Q: The target is an SgrR family transcriptional regulator from Bacillaceae: MMRYGTYYLQLCDLFSTEDLIEVPLTRLAEEWKITTRYAKKIIQELHKQQIIEWTPGRGRGNLSKLRLLYDKHEVVIGLAKEHVRKRKIQEAFSVIQTHAPEVKENFVDWLSDPSL

The starting nanobody, numbered sequentially along its chain, is: QVQLVESGGGPVEAGGSLRLSCAASGRTTDIFRMAWFRQAPGKEREFLSVLGLYSGRISIADSVKGRFTMSRDPAKITVYLQMNGLKPEDTAVYYCAALVYFGPYSSTNEDAYSDWGQGTQVTVSS

Co-folded model of the target and the binder:
Amino acid sequence: MMRYGTYYLQLCDLFSTEDLIEVPLTRLAEEWKITTRYAKKIIQELHKQQIIEWTPGRGRGNLSKLRLLYDKHEVVIGLAKEHVRKRKIQEAFSVIQTHAPEVKENFVDWLSDPSL
Amino acid sequence: QVQLVESGGGPVEAGGSLRLSCAASGRTTDIFRMAWFRQAPGKEREFLSVLGLYSGRISIADSVKGRFTMSRDPAKITVYLQMNGLKPEDTAVYYCAALVYFGPYSSTNEDAYSDWGQGTQVTVSS
């Protein structure tokens, strides 16, 4: 299970064209409508799980350097499958529609697979 | 569980070409990536290429870049390895592998792959 997977997908949406992301954690906190302390906790956890590379900025307000290591489409499908396992079908389709509607048919194929 | 069946191996003269196929069956909708590896006698298993089924991304190992290409059948879970300019050092058992959970882009580690074919022998004579 990927902890904070929906925050990871939001990073993929905000920075989908960038190879190296330079952003202050305060900007992420504003975007996510949370405290900077909580934003840092999320980034620390994603880094600990090796889902991102993270080099903290020097000093207050300095840019963090991030690199996103997981494929957006794979994460969307993986999180949707976790929602189904918890019997949360609406949430599964919501994550797909929000972040990668193009993989909806692949997900429906999985959900309909009789070998499951 | 996913079953993988490789085909297309065999003897070939140096400079020749082969096209390997790997057909997946079973719970194929569980597959995130399909990959090719090879193992020469007395050597460790070597990553060759991987295709992400959702991303469409293909990565090829530097050692065979320019000679080997990977592709898929758009209608089914079948992947191909086109091998050109074959050399005696390409002699190996070639394996198809499937990854059924997501992980980092750059993972070429064989331990990440849960399902493997039995392999197909490629023998390149000089």

A: All structures and outcomes here are computed predictions, untested by experiment.

Q: Is the binder substitution Y105G harmful or helpful?

A: Helpful, the predictions suggest, so this candidate becomes the parent. In CDR3, Y105 lies against target L69, Y70 and D71, with a backbone hydrogen bond to L69. Glycine bonds to the target's Q50 backbone instead, while binder R33 takes over the L69 bond. Removing the ring may let the loop resettle.

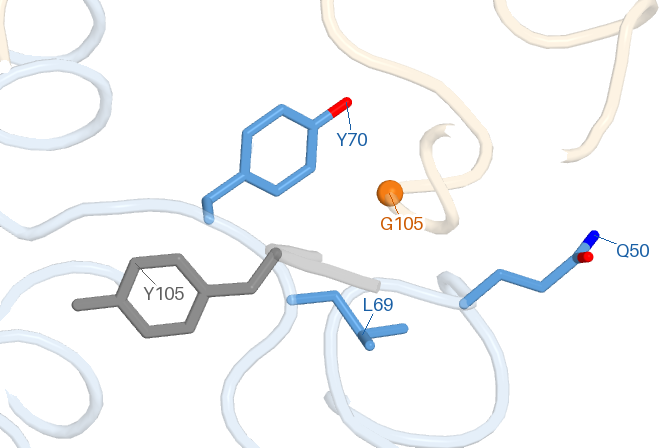
Y105G near target Q50, L69 and Y70, with the old side chain gray, the new orange and target residues blue. Throughout, dashed lines are the polar contacts of just the one model drawn; the discussion ignores those that don't recur across predictions.

Q: Does F32Y weaken binding?

A: Yes, it is predicted to. This CDR1 ring still touches target E74 and I77 and adds a hydrogen bond to K81, but binder P104 and G105 lose target Q50, which may outweigh the gain.

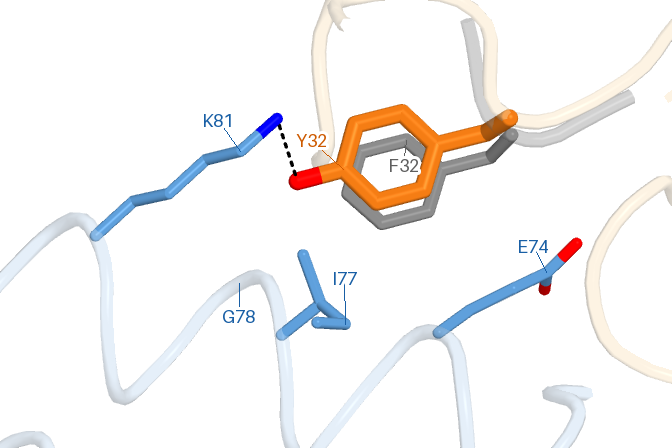
F32Y with target E74, I77, G78 and K81.

Q: Assume Y54R and R57H are introduced. Is binding predicted to drop?

A: Yes, sharply. In the parent's CDR2, Y54 rests on target E74, I77 and N106, and R57 forms a salt bridge with target D71. The candidate cannot be placed reliably; losing the ring, the charge pair or both could be responsible.

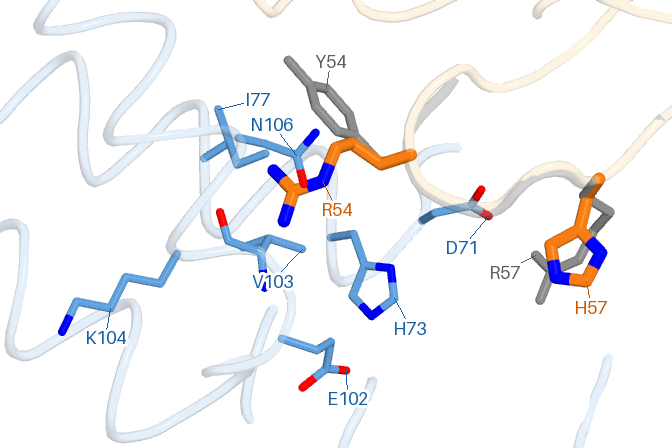
Y54R and R57H overlaid on the parent's pose, near target D71, I77 and N106.

Q: Rank Y54V with F102L against the parent: which binds more strongly?

A: The parent, by a wide predicted margin. Its F102, in CDR3, nestles among target M2, Y70, E74, V75 and G78. With both that ring and binder Y54's replaced by smaller aliphatic groups, no dependable pose emerges.

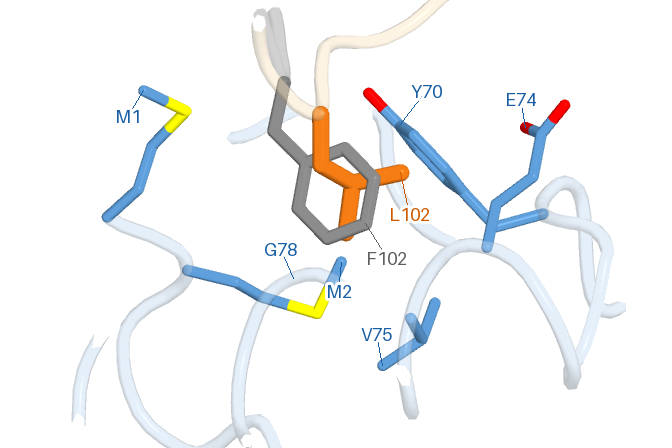
F102L among target M2, Y70, E74 and V75.

Q: Is F102I harmful or helpful?

A: Neither, according to the predictions, so the parent stays. Isoleucine keeps only target Y70 and E74, but binder L99 and G105 gain contacts with that tyrosine, perhaps compensating.

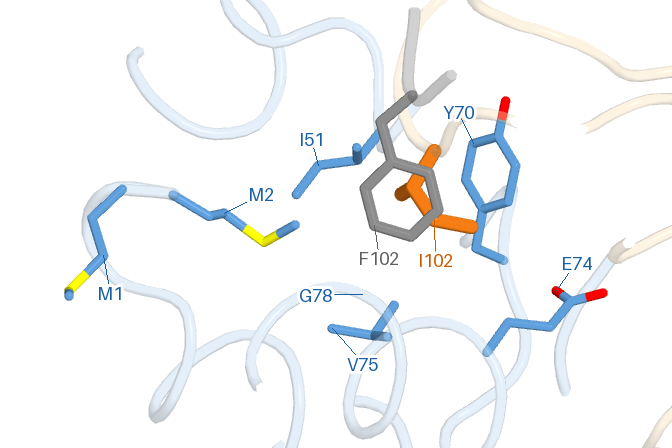
F102I beside target M2, Y70, E74 and V75.

Q: Do T29E and F32E weaken binding?

A: Yes, predicted binding falls steeply. In CDR1, T29 touches target W110 and hydrogen-bonds to D113, while binder F32 meets target E74 and I77. The candidate's pose is uncertain, but glutamates would plausibly be repelled by those acidic neighbors.

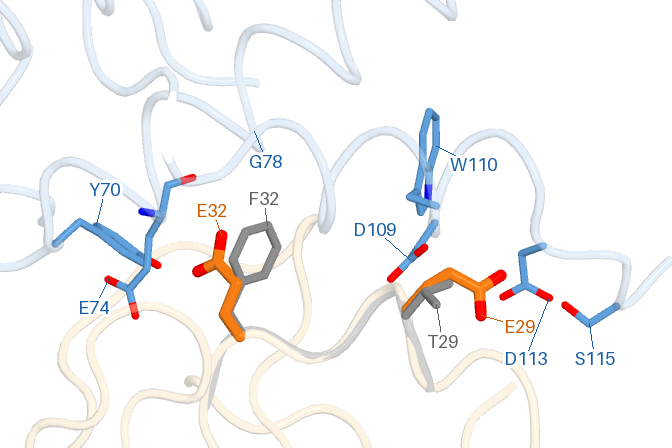
T29E and F32E overlaid on the parent's pose, near target E74, W110 and D113.

Q: Assume T29I and F32Y are introduced. Is binding predicted to drop?

A: Yes, greatly. Binder Y32 again bonds to target K81. Binder I29 touches target D109, W110 and D113 but lacks the hydroxyl that bonds to D113. Since F32Y alone costs less, that missing bond probably matters.

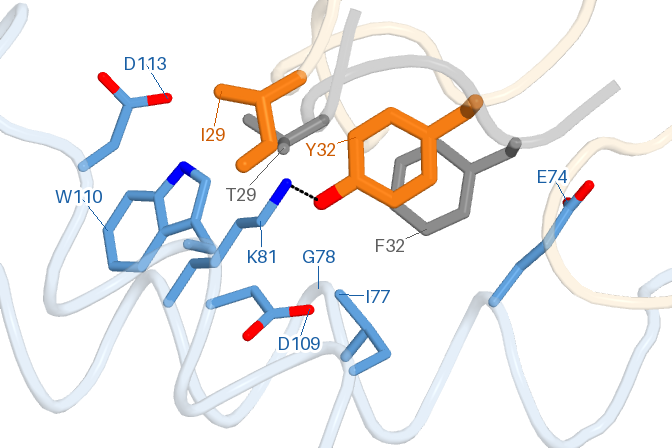
T29I and F32Y with target K81, W110 and D113.

Q: Rank F32Y, G52R, F102I and S106P together against the parent: which binds more strongly?

A: The candidate is predicted to, and becomes the parent. In CDR2, R52 makes a salt bridge to target E18, where glycine has no lasting contact. In CDR3, P106 settles against target L69, which serine only grazes. Binder Y32 bonds to target K81, and binder I102 fits against target M2, Y70 and E74. Neither F32Y nor F102I helps alone, so the gain may come from the other two or from the combination.

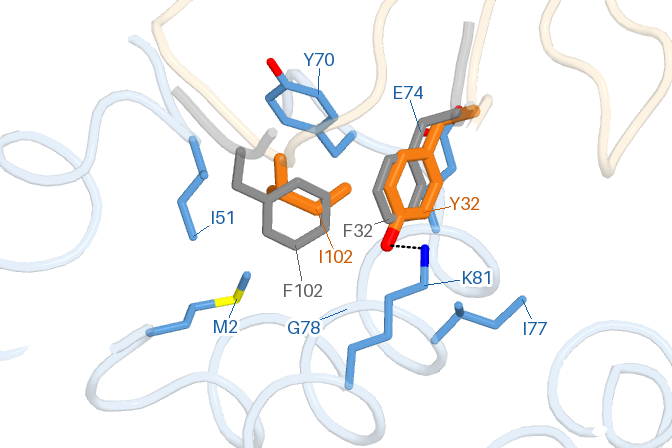
F102I and F32Y with target M2, Y70, E74 and K81.

Q: Is combining R27F, T29R, R57H and I102R harmful or helpful?

A: Very harmful, in the predictions. Binder position 27 loses target S115 and L116, and position 57 loses target T17 and D71. Binder R29 pairs with target D113 and binder R102 keeps isoleucine's neighbors, but the pose shifts and the bridge to target E18 breaks. The new contacts apparently cannot repay those losses.

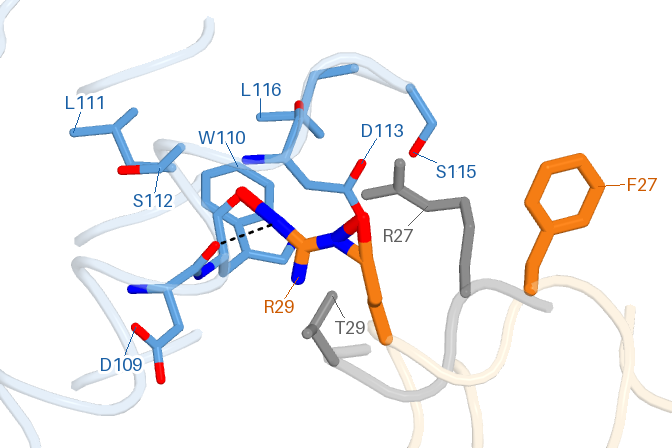
T29R and R27F near target W110, D113, S115 and L116.

Q: Do Y32F, R52S, Y54F and I102F weaken binding?

A: Yes, modelled binding is much weaker. The rings all find contacts, and binder F102 covers more surface than isoleucine, but the hydrogen bond to target K81 and the salt bridge to E18 disappear. Extra packing seems a poor exchange for these polar links.

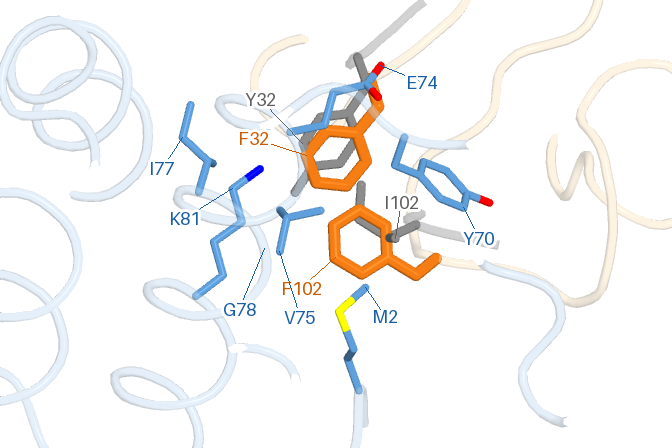
I102F and Y32F with target Y70, E74, I77 and K81.

Q: Assume R33G, V100T, I102L and G105Y are introduced. Is binding predicted to drop?

A: Yes, substantially. Removing R33 from CDR1 sacrifices its salt bridge to target E74 and contacts with L69 and Y70. Binder Y105 loses glycine's backbone bonds to target Q50 and Y70, and binder L102 loses target M2. Binder position 100 has no stable contact either way, making the others likelier causes.

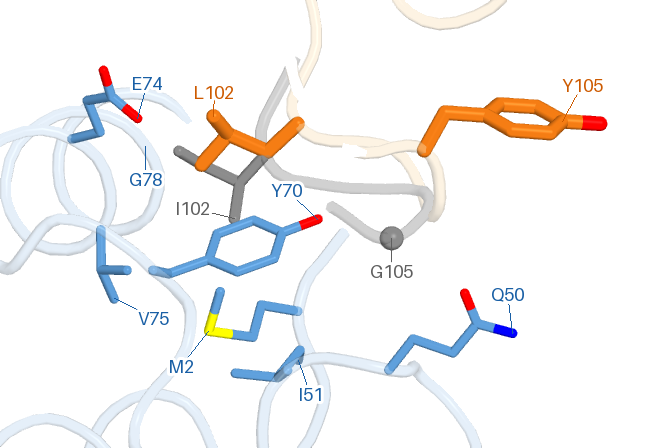
I102L and G105Y near target M2, Q50 and Y70.

Q: Rank R52S, L99M, I102F and G105Y together against the parent: which is stronger?

A: The parent is predicted to bind far more strongly. Binder S52 hydrogen-bonds to target D71 and E74 but gives up E18. In CDR3, F102 still meets target Y70, whereas M99 leaves it and Y105 only brushes it. Both loops seem to lose useful anchors.

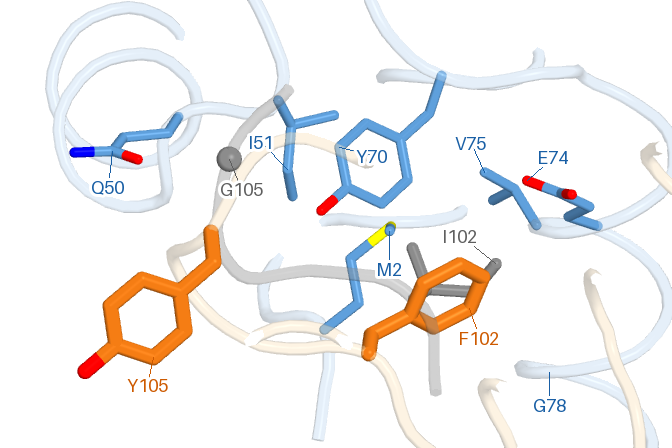
I102F and G105Y near target Q50, Y70 and V75.

Q: Is Y54D harmful or helpful?

A: Severely harmful, the predictions indicate, with no trustworthy pose. Aspartate removes the ring covering target I77 and N106 and would put negative charge near E74, so lost packing and repulsion are both plausible.

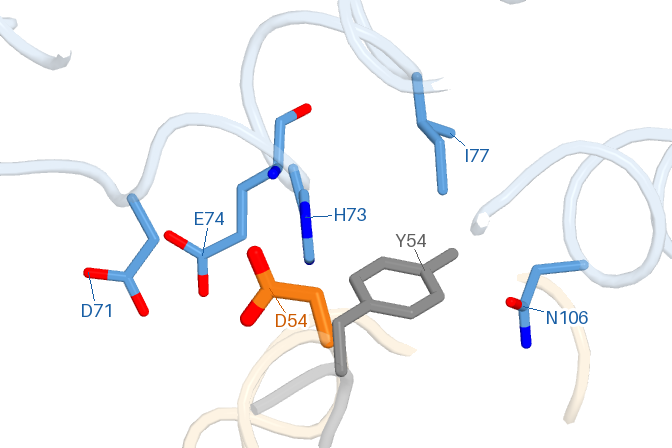
Y54D overlaid on the parent's pose, near target E74, I77 and N106.

Q: Do R33A, P106A, N109S and D111R weaken binding?

A: Yes, they are expected to. In CDR3, A106 keeps target L69, R111 gains a hydrogen bond to target Q50, and position 109 stays unengaged. The likeliest cost is binder R33's lost hold on target L69, Y70 and E74.

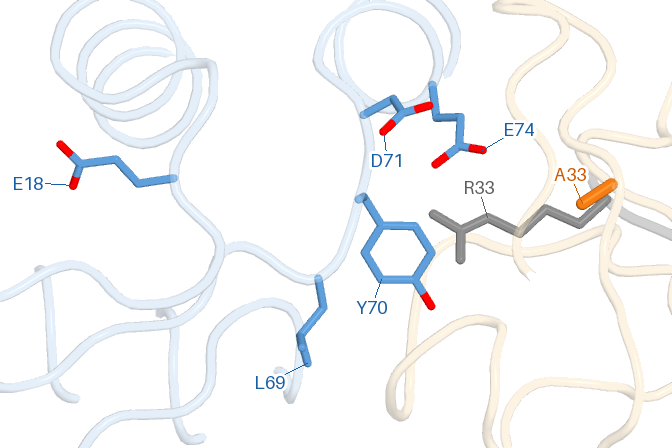
R33A beside target L69, Y70 and E74.

Q: Assume D30M, R33L, L99M and G105H are introduced. Is binding predicted to drop?

A: Yes, steeply, and no reliable pose remains. The substitutions replace binder D30, which hydrogen-bonds to target W110, and three residues that engage target Y70 and its surroundings. Their individual costs cannot be separated.

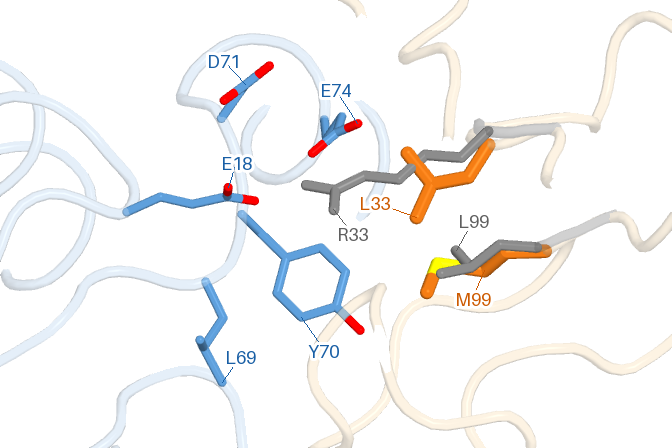
R33L and L99M overlaid on the parent's pose, near target L69, Y70 and E74.

Q: Rank P104G with N109S against the parent: which binds more strongly?

A: The candidate is stronger in the predictions and becomes the parent. Binder P104 only skims target Q50 and Y70, whereas glycine makes a backbone hydrogen bond to Y70, perhaps because the loop bends more freely. Binder S109, like the asparagine, makes no lasting contact, though its contribution cannot be excluded.

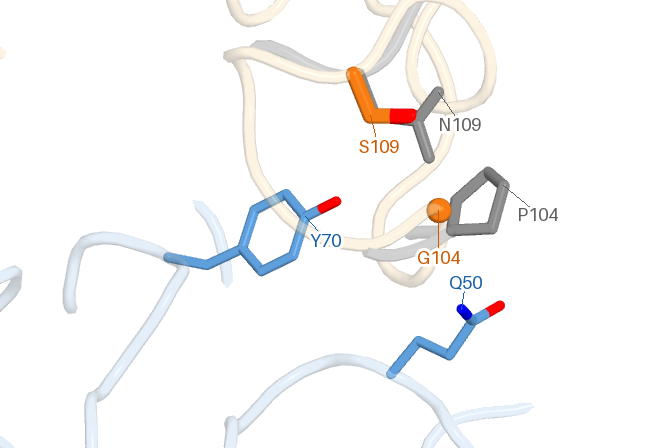
P104G and N109S with target Q50 and Y70.

Q: Is I102L harmful or helpful?

A: Neither, as modelled, so the parent stays. Leucine keeps target M2, Y70 and E74 and adds V75, suggesting that this patch accepts either hydrophobic shape.

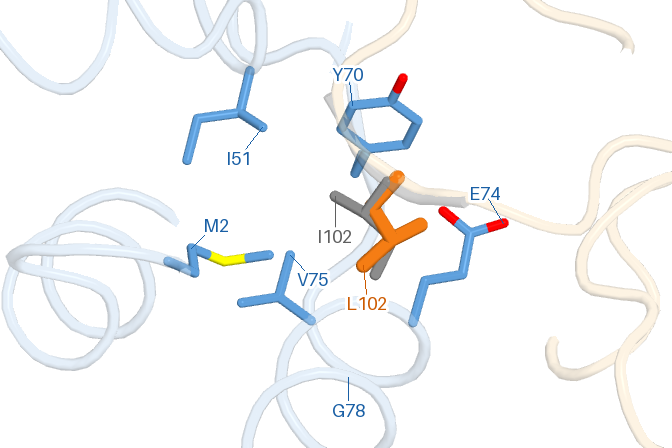
I102L among target M2, Y70, E74 and V75.

Q: Which design is best overall?

A: The one carrying F32Y, G52R, F102I, P104G, Y105G, S106P and N109S, predicted to bind far better than the start: QVQLVESGGGPVEAGGSLRLSCAASGRTTDIYRMAWFRQAPGKEREFLSVLRLYSGRISIADSVKGRFTMSRDPAKITVYLQMNGLKPEDTAVYYCAALVYIGGGPSTSEDAYSDWGQGTQVTVSS

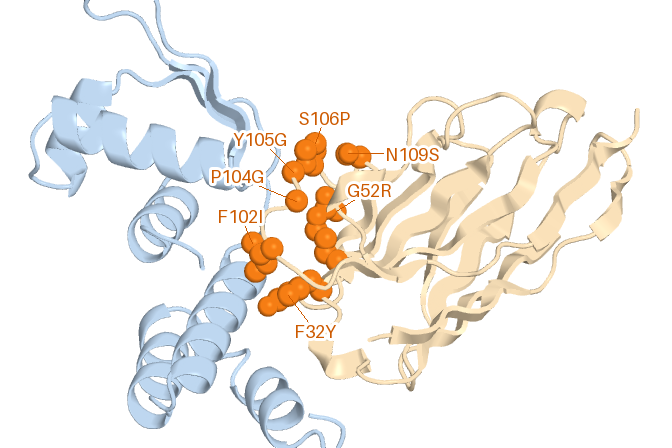
The final complex, with the target pale blue, the binder pale orange and side chains that differ from the start as orange spheres.

Q: What does this target want from a binder?

A: The predictions favor arginines facing its acidic residues: binder R33, R52 and R57 pair with target E74, E18 and D71, respectively. They also favor rings at binder positions 32 and 54 against target I77, though Y32 is preferred only alongside other substitutions. Small polar residues, binder T29 and D30, supply hydrogen bonds to target D113 and W110.

In CDR3, the preferred arrangement has glycines at 103 to 105 offering their backbone to target Y70 and Q50, with binder L99 against target Y70 and binder P106 against target L69. Binder position 102 accepts phenylalanine, isoleucine or leucine.

The predictions argue against acids at binder positions 29, 32 and 54, bulky residues at 105, and removing those three arginines, although much of that evidence comes from combined substitutions.